# Tuning a minibinder against ribosomal protein uS3

The target is the KH type-2 domain of small ribosomal subunit protein uS3 from *Mycolicibacterium smegmatis*. Its binding site spans helices, strands and a loop, mixing hydrophobic side chains with charged ones.

Target sequence: IRKLLATGLERAGIADVEIERTRDRVRVDIHTARPGIVIGRRGTEADRIRADLEKLTGKQVQLNILEVK

Starting minibinder, 82 residues: SRRRDRMDLLVLLLQAMVGPGNPDVRAVAALAERARTPRQVRRFLVAARRLLAERDPGELPIYRQIFIVVHRQLQRAVDRSQ

Backbone model:
């Protein structure tokens, strides 16, 4: 099961990550060849990433998933 | 600064994957806080990579992927500064 999940997530094709921080916000842009893998079913993976980062930083996090062609 | 933001994100990802209270994570976070020169940033990058390599990503493999990309970006930026 781990191998199958790891294979799927490794195939997300993340090419670049941009970060901008301000006093109250963190913006994270993830550039990926396969945005559906990063977003997850009904956005559940992206929501988890955003929630984890908000909890750890104490700031609002804007997470953008951008397709790379 | 983009260097500082990338180091901060790497620490956050380690905190998420390993645990913010883990003493190895705290030690790596301290390296990030003190890093000012390219040599010091490289020391941080080595320590952060080793900590990740010693751990099974378990239930958070997407964070490992993000970590690898950001680590590479920062490594490249530091190498260009020399």
């Amino acid at each position: 099961i781990r191998k199958l999940l790891a294979t799927g997530l490794e195939r997300a094709g993340i090419a670049d990550v941009e970060i901008e921080r301000t006093r109250d916000r963190v913006r994270v842009d993830i550039h990926t060849a396969r945005p559906g893998i990063v977003i997850g079913r009904r956005g559940t993976e992206a929501d988890r990433i955003r929630a984890d980062l908000e909890k750890l930083t104490g700031k609002q996090v804007q997470l953008n998933i951008l397709e790379v062609k | 600064s983009r260097r500082r933001d990338r180091m901060d994100l790497l620490v956050l990802l380690l905190q998420a994957m390993v645990g913010p209270g883990n003493p190895d994570v705290r030690a790596v976070a301290a390296l990030a806080e003190r890093a000012r020169t390219p040599r010091q940033v490289r020391r941080f990058l080595v320590a952060a990579r080793r900590l990740l390599a010693e751990r099974d990503p378990g239930e958070l493999p997407i964070y490992r992927q993000i970590f690898i990309v950001v680590h590479r970006q920062l490594q490249r930026a530091v190498d260009r500064s020399q």

The binder begins with its first and fourth helices against the target. Each mutant is built on the best design so far, called the reference, and compared with it. All structures and outcomes here are computed, not measured.

## 1. I66D

Problem: Is the I66D mutant predicted to retain less affinity than the reference?

Solution: Yes, far less. Binder I66, on helix 4, rests against target I30; with aspartate there, no reliable bound arrangement emerges. Burying a charge against a hydrophobic surface is probably too costly. I66 stays.

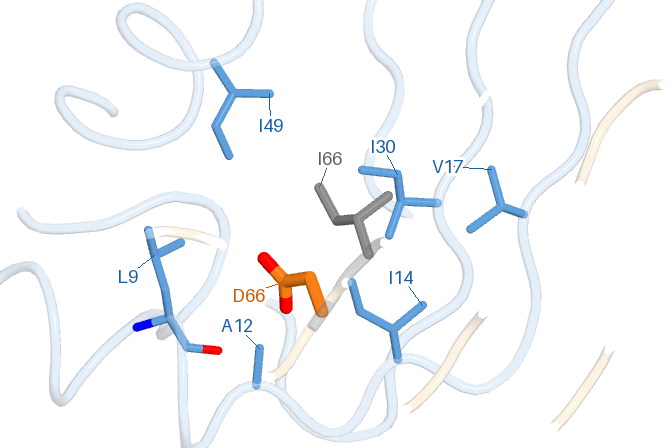
I66D near target I14, V17, I30 and I49, with the old side chain gray, the new one orange and target residues blue. Dashes in these pictures mark polar contacts in a single prediction; a bond that most other predictions lack is treated as absent in the text.

## 2. D56E

Problem: Should the D56E mutant bind less or more avidly than the reference?

Solution: About equally, by prediction. Neither acid keeps a lasting hold on the target from this binder loop. New contacts elsewhere, including binder P57 with target L4, bring no clear benefit, and D56 stays.

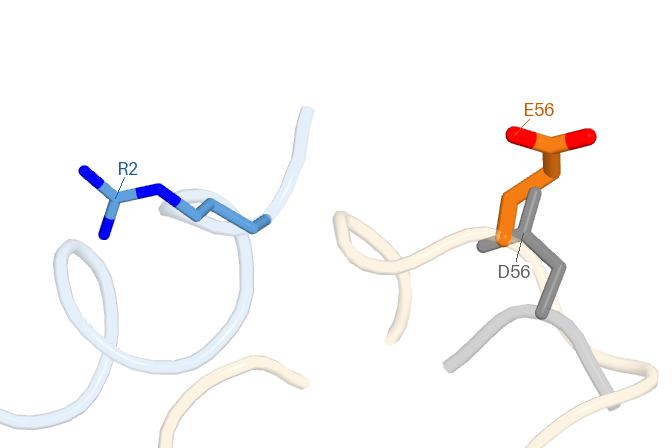
D56E, shown with target R2.

## 3. Y63F

Problem: What consequence does Y63F have for modelled binding?

Solution: Predicted binding becomes far weaker. Binder Y63, on helix 4, lies against target I49 and D52 and hydrogen-bonds to D52. Phenylalanine preserves the packing but lacks the hydroxyl. The missing bond is the likely cause, although other contacts also rearrange. Tyrosine is retained.

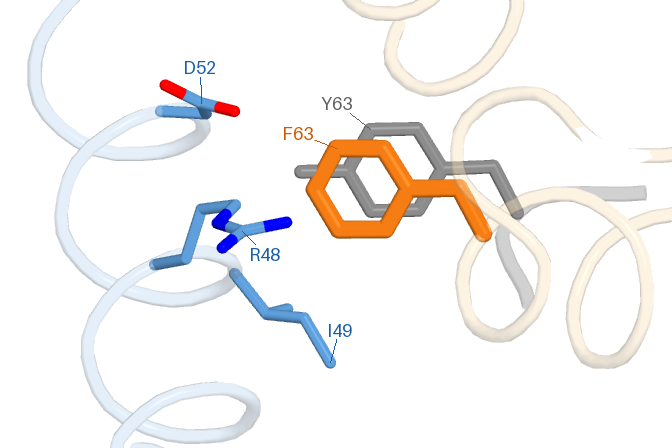
Y63F beside target R48, I49 and D52.

## 4. D5I

Problem: Where does D5I belong: stronger predicted binder, weaker, or no change?

Solution: Weaker predicted binder. Binder D5, on helix 1, touches target I19, and isoleucine reaches target R21 as well. However, binder L9 loses target I19, and binder I66 loses target I30. Removing a negative charge near the arginine may cost more than the added packing returns. D5 stays.

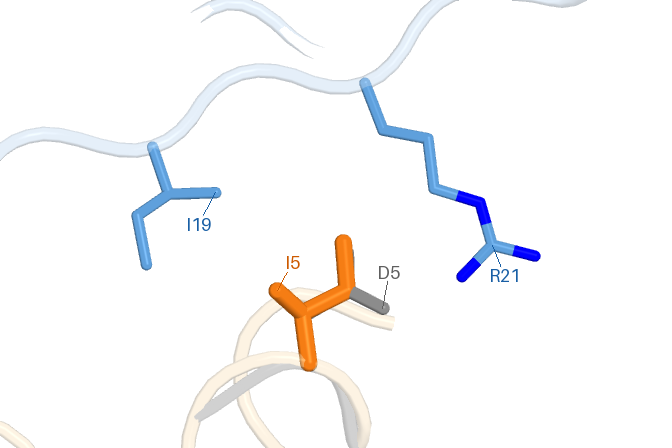
D5I with target I19 and R21, the old binder overlaid on the new pose.

## 5. V69N

Problem: In short, what is the expected effect of V69N?

Solution: It is expected to diminish binding greatly. Binder V69, on helix 4, nestles against target I14, D16 and V17. Asparagine keeps these neighbours and adds hydrogen bonds to the backbone of target I14, A15 and V17, while binder D5 loses target I19. The new bonds probably fail to repay the cost of stripping water from an amide. Valine stays.

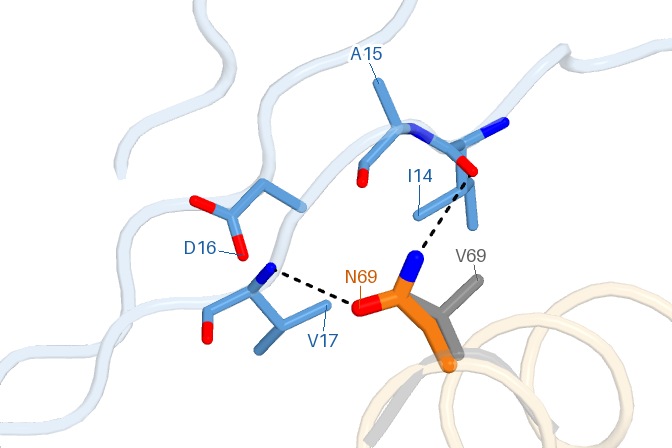
V69N among target I14, A15, D16 and V17.

## 6. Y63I and Q73A

Problem: Does the mutant with Y63I and Q73A retain less predicted affinity than the reference?

Solution: Yes, computed affinity falls sharply. Binder I63 still touches target D52, but loses tyrosine's hydrogen bond and its contact with target I49. Further along helix 4, alanine gives up Q73's hydrogen bonds to target D16 and the V17 backbone. The binder shifts, bringing a loop against target K3 and A6. Either mutation could be responsible, and neither is kept.

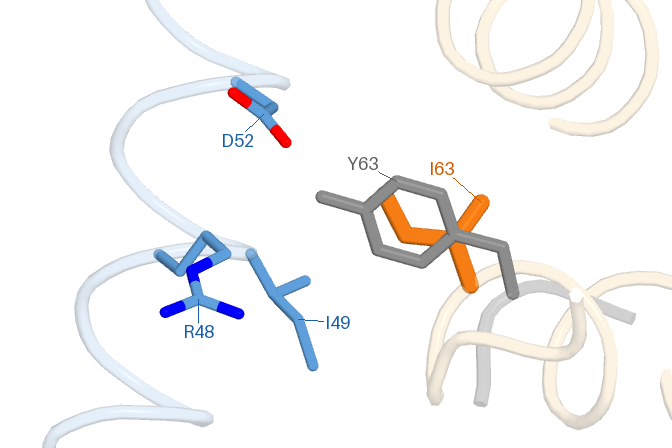
Y63I beside target R48, I49 and D52.

## 7. Y63W and Q73H

Problem: With Y63W and Q73H, should the binder hold the target less or more avidly?

Solution: Far less avidly, the prediction says. No trustworthy placement is found, so the new contacts are unknown. Tryptophan may be too bulky beside target I49 and D52, and histidine may miss glutamine's bonds to the target strand. Their effects cannot be separated, and both are dropped.

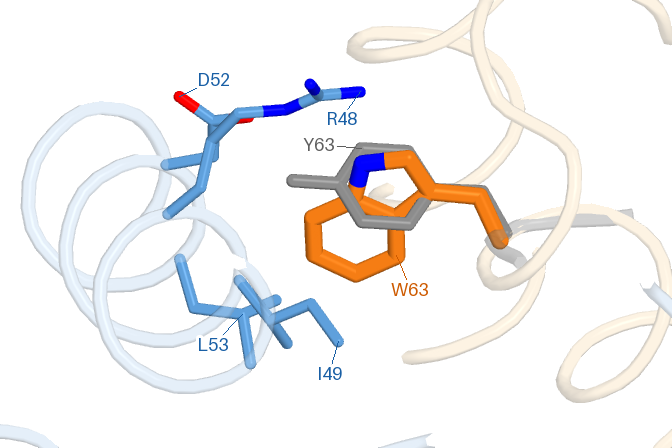
Y63W with target R48, I49, D52 and L53.

## 8. Q65N

Problem: What does Q65N do to modelled binding?

Solution: Predicted binding is essentially unchanged. Binder Q65, on helix 4, only grazes target I14. The shorter asparagine sits against target E10 and I14, hydrogen-bonding to E10 and the I14 backbone. These bonds may merely replace bonds to water. Q65 remains in the reference.

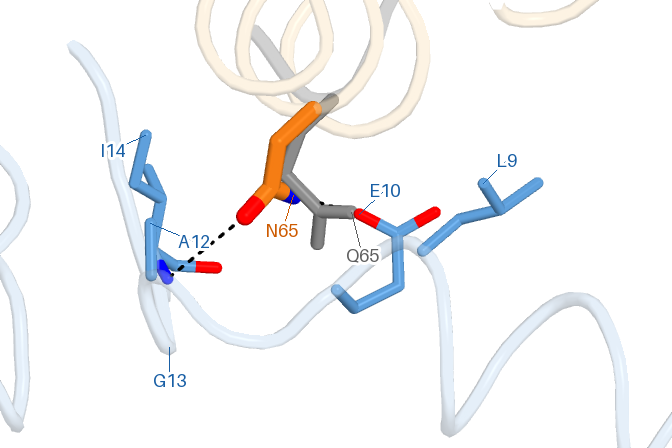
Q65N alongside target L9, E10, A12, G13 and I14.

## 9. D5Y

Problem: Does D5Y sort as a stronger predicted binder, a weaker one, or no change?

Solution: A weaker one, as modelled. Tyrosine keeps the contact with target I19 and both touches and hydrogen-bonds to target R21. As with D5I, though, binder L9 loses target I19. Both results suggest that an acid suits this position better than a larger, uncharged side chain. D5 stays.

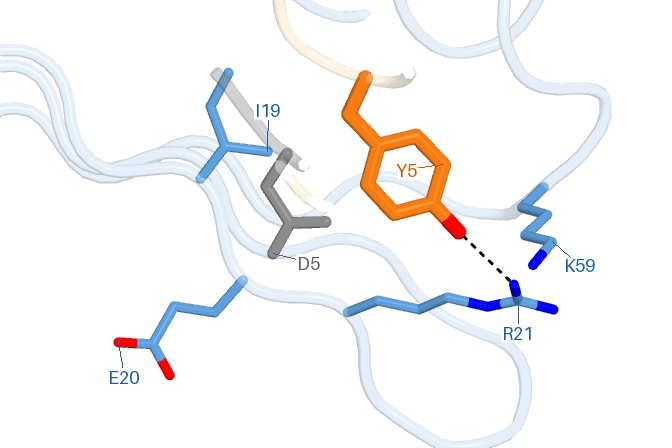
D5Y near target I19, E20, R21 and K59.

## 10. R2N and L9I

Problem: Briefly, what effect is expected from R2N with L9I?

Solution: They are expected to diminish binding. On helix 1, binder R2 has no stable partner, and asparagine only brushes target I19. Leucine and isoleucine at binder position 9 both meet that same I19, and binder E59 gains a salt bridge to target R2. These contacts do not explain the decline. Neither mutation is kept.

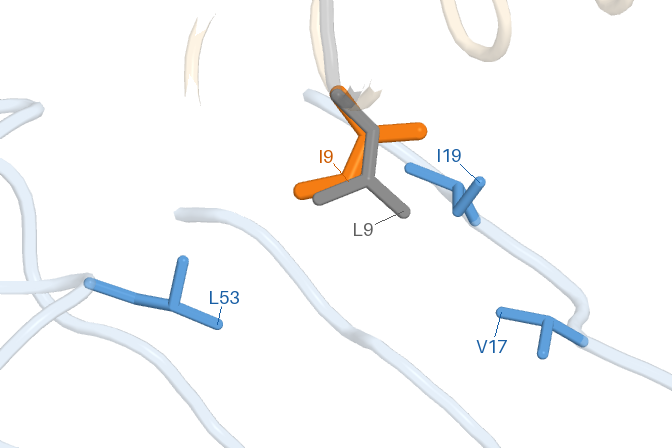
L9I with target V17, I19 and L53.

## 11. G58D and L60M

Problem: Is the mutant with G58D and L60M predicted to retain less affinity than the reference?

Solution: No, it is predicted to hold far more. Both positions lie in the binder loop before helix 4. Position 58 has no lasting target contact before or after; L60 grazes target R48, while M60 finds no steady partner in this model. Nearby, binder I62 trades target I49 for I37.

The contacts leave so large a gain unexplained. Replacing flexible glycine might steady the loop, but neither mutation is tested alone. Both enter the new reference.

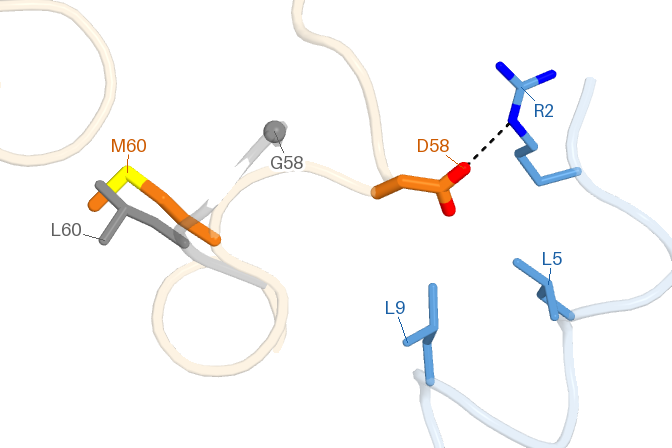
G58D and L60M with target R2, L5 and L9, the old binder overlaid on the new pose.

## 12. P20M and Q73R

Problem: Should the mutant with P20M and Q73R bind less or more avidly than the reference?

Solution: Much less avidly, by prediction. In the reference, binder loop residue P20 leans on target L56, and binder Q73 bonds to target D16 and the V17 backbone. The mutant yields no dependable complex. Losing proline may loosen the loop, and arginine cannot accept hydrogen bonds through its side chain as glutamine can. Either could matter, and both mutations are discarded.

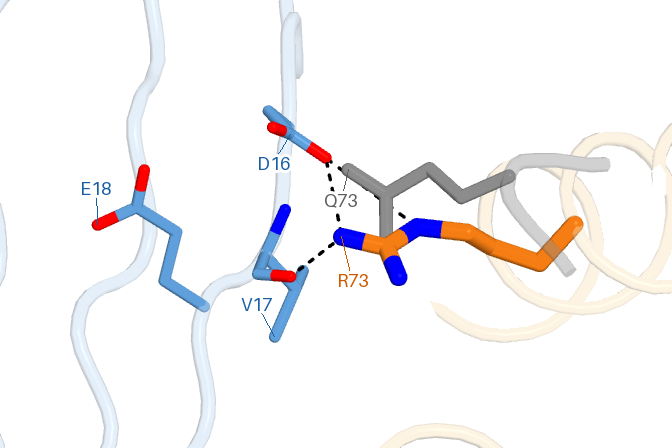
Q73R beside target D16, V17 and E18.

## 13. I62V

Problem: What consequence does I62V have for modelled binding?

Solution: Predicted binding becomes stronger. Binder I62, on helix 4, contacts target I37, V38 and E45. Valine, a carbon smaller, lets go of I37, while binder A16 gains target D52 and binder Y63 gains target R48. The trimmed side chain may let the helices settle more comfortably. I62V joins the reference.

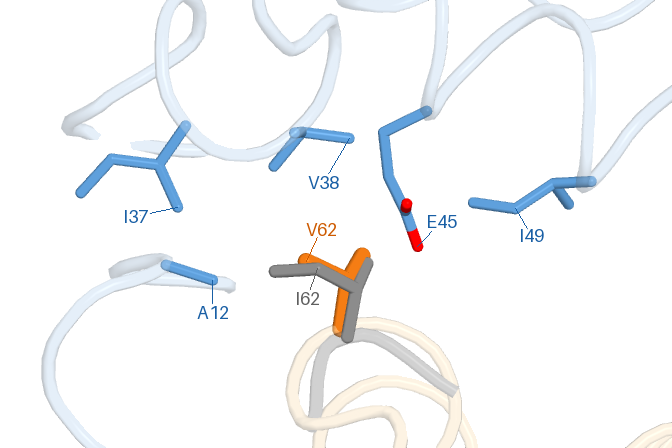
I62V among target A12, I37, V38, E45 and I49.

## 14. A53D and Q65E

Problem: Where does A53D with Q65E belong: stronger predicted binder, weaker, or no change?

Solution: Slightly stronger predicted binder. Binder position 53, on helix 3, has no persistent target contact in either form. Binder Q65 by now hydrogen-bonds to the backbone of target L9, A12 and G13. Glutamate bonds to that of A12, G13 and I14, and its packing moves from target L9 to R11. A carboxylate may suit the backbone NH groups and neighbouring arginine, though A53D could also contribute. Both are carried forward.

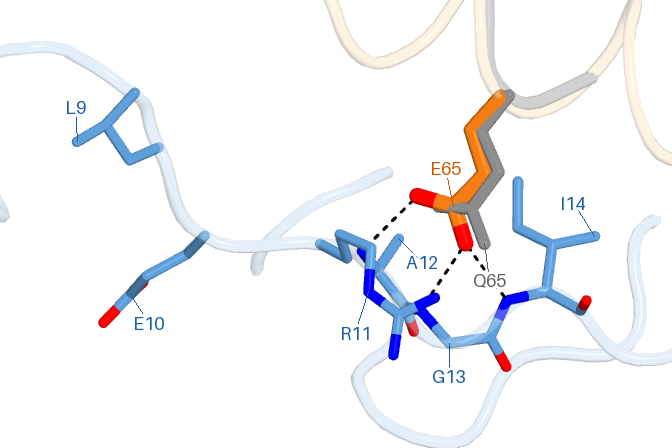
Q65E alongside target residues L9 through I14.

## 15. D5E

Problem: What is the expected effect of D5E?

Solution: Binding is expected to stay about the same. Glutamate keeps aspartate's contacts with target I19 and R21 and adds a hydrogen bond to the R21 backbone, while binder D8 loses its packing there. Preserving the charge plausibly explains why this is tolerated when isoleucine and tyrosine are not. The reference keeps D5.

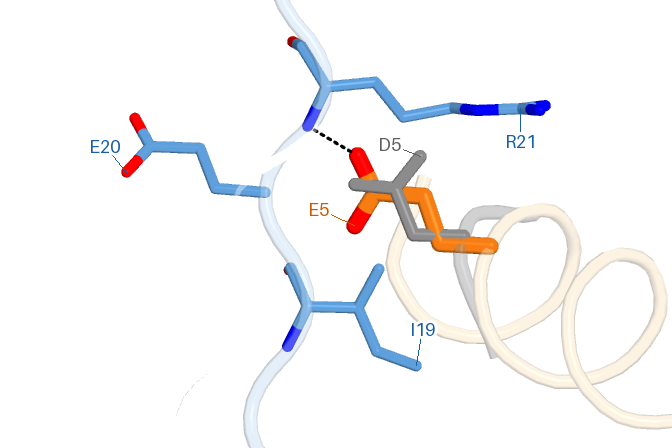
D5E near target I19, E20 and R21.

## What this target wants

The best design carries A53D, G58D, L60M, I62V and Q65E. It is predicted to bind far better than the start, and its interface is modelled with confidence.

Final sequence: SRRRDRMDLLVLLLQAMVGPGNPDVRAVAALAERARTPRQVRRFLVAARRLLDERDPDEMPVYREIFIVVHRQLQRAVDRSQ

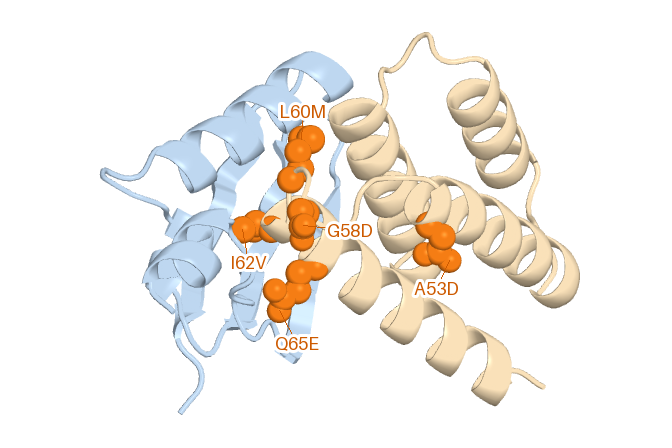
The final complex, with the target pale blue, the binder pale orange and side chains changed from the start as orange spheres.

The predictions favor a binder helix 4 with hydrophobic I66 against target I30, and V69 and V70 against target V17. They prefer compact valine at binder position 62 and tyrosine at 63, with its hydroxyl available to target D52. Binder Q73 bonds to the target strand and E65 to the target loop, although the evidence for those choices comes from paired mutations.

On helix 1, the models favor an acid at position 5 near target R21, which also forms a salt bridge with binder D8. Binder L9 and L12 supply hydrophobic packing. In the binder loop, D58 and M60 are favored as a pair, with M60 resting on target R48 in the final model.

The predictions argue against aspartate at binder position 66, asparagine at 69, bulky uncharged residues at 5 and removal of the Y63 hydroxyl. Extra hydrogen bonds alone do not ensure better predicted binding, particularly when they put a polar group on a hydrophobic patch.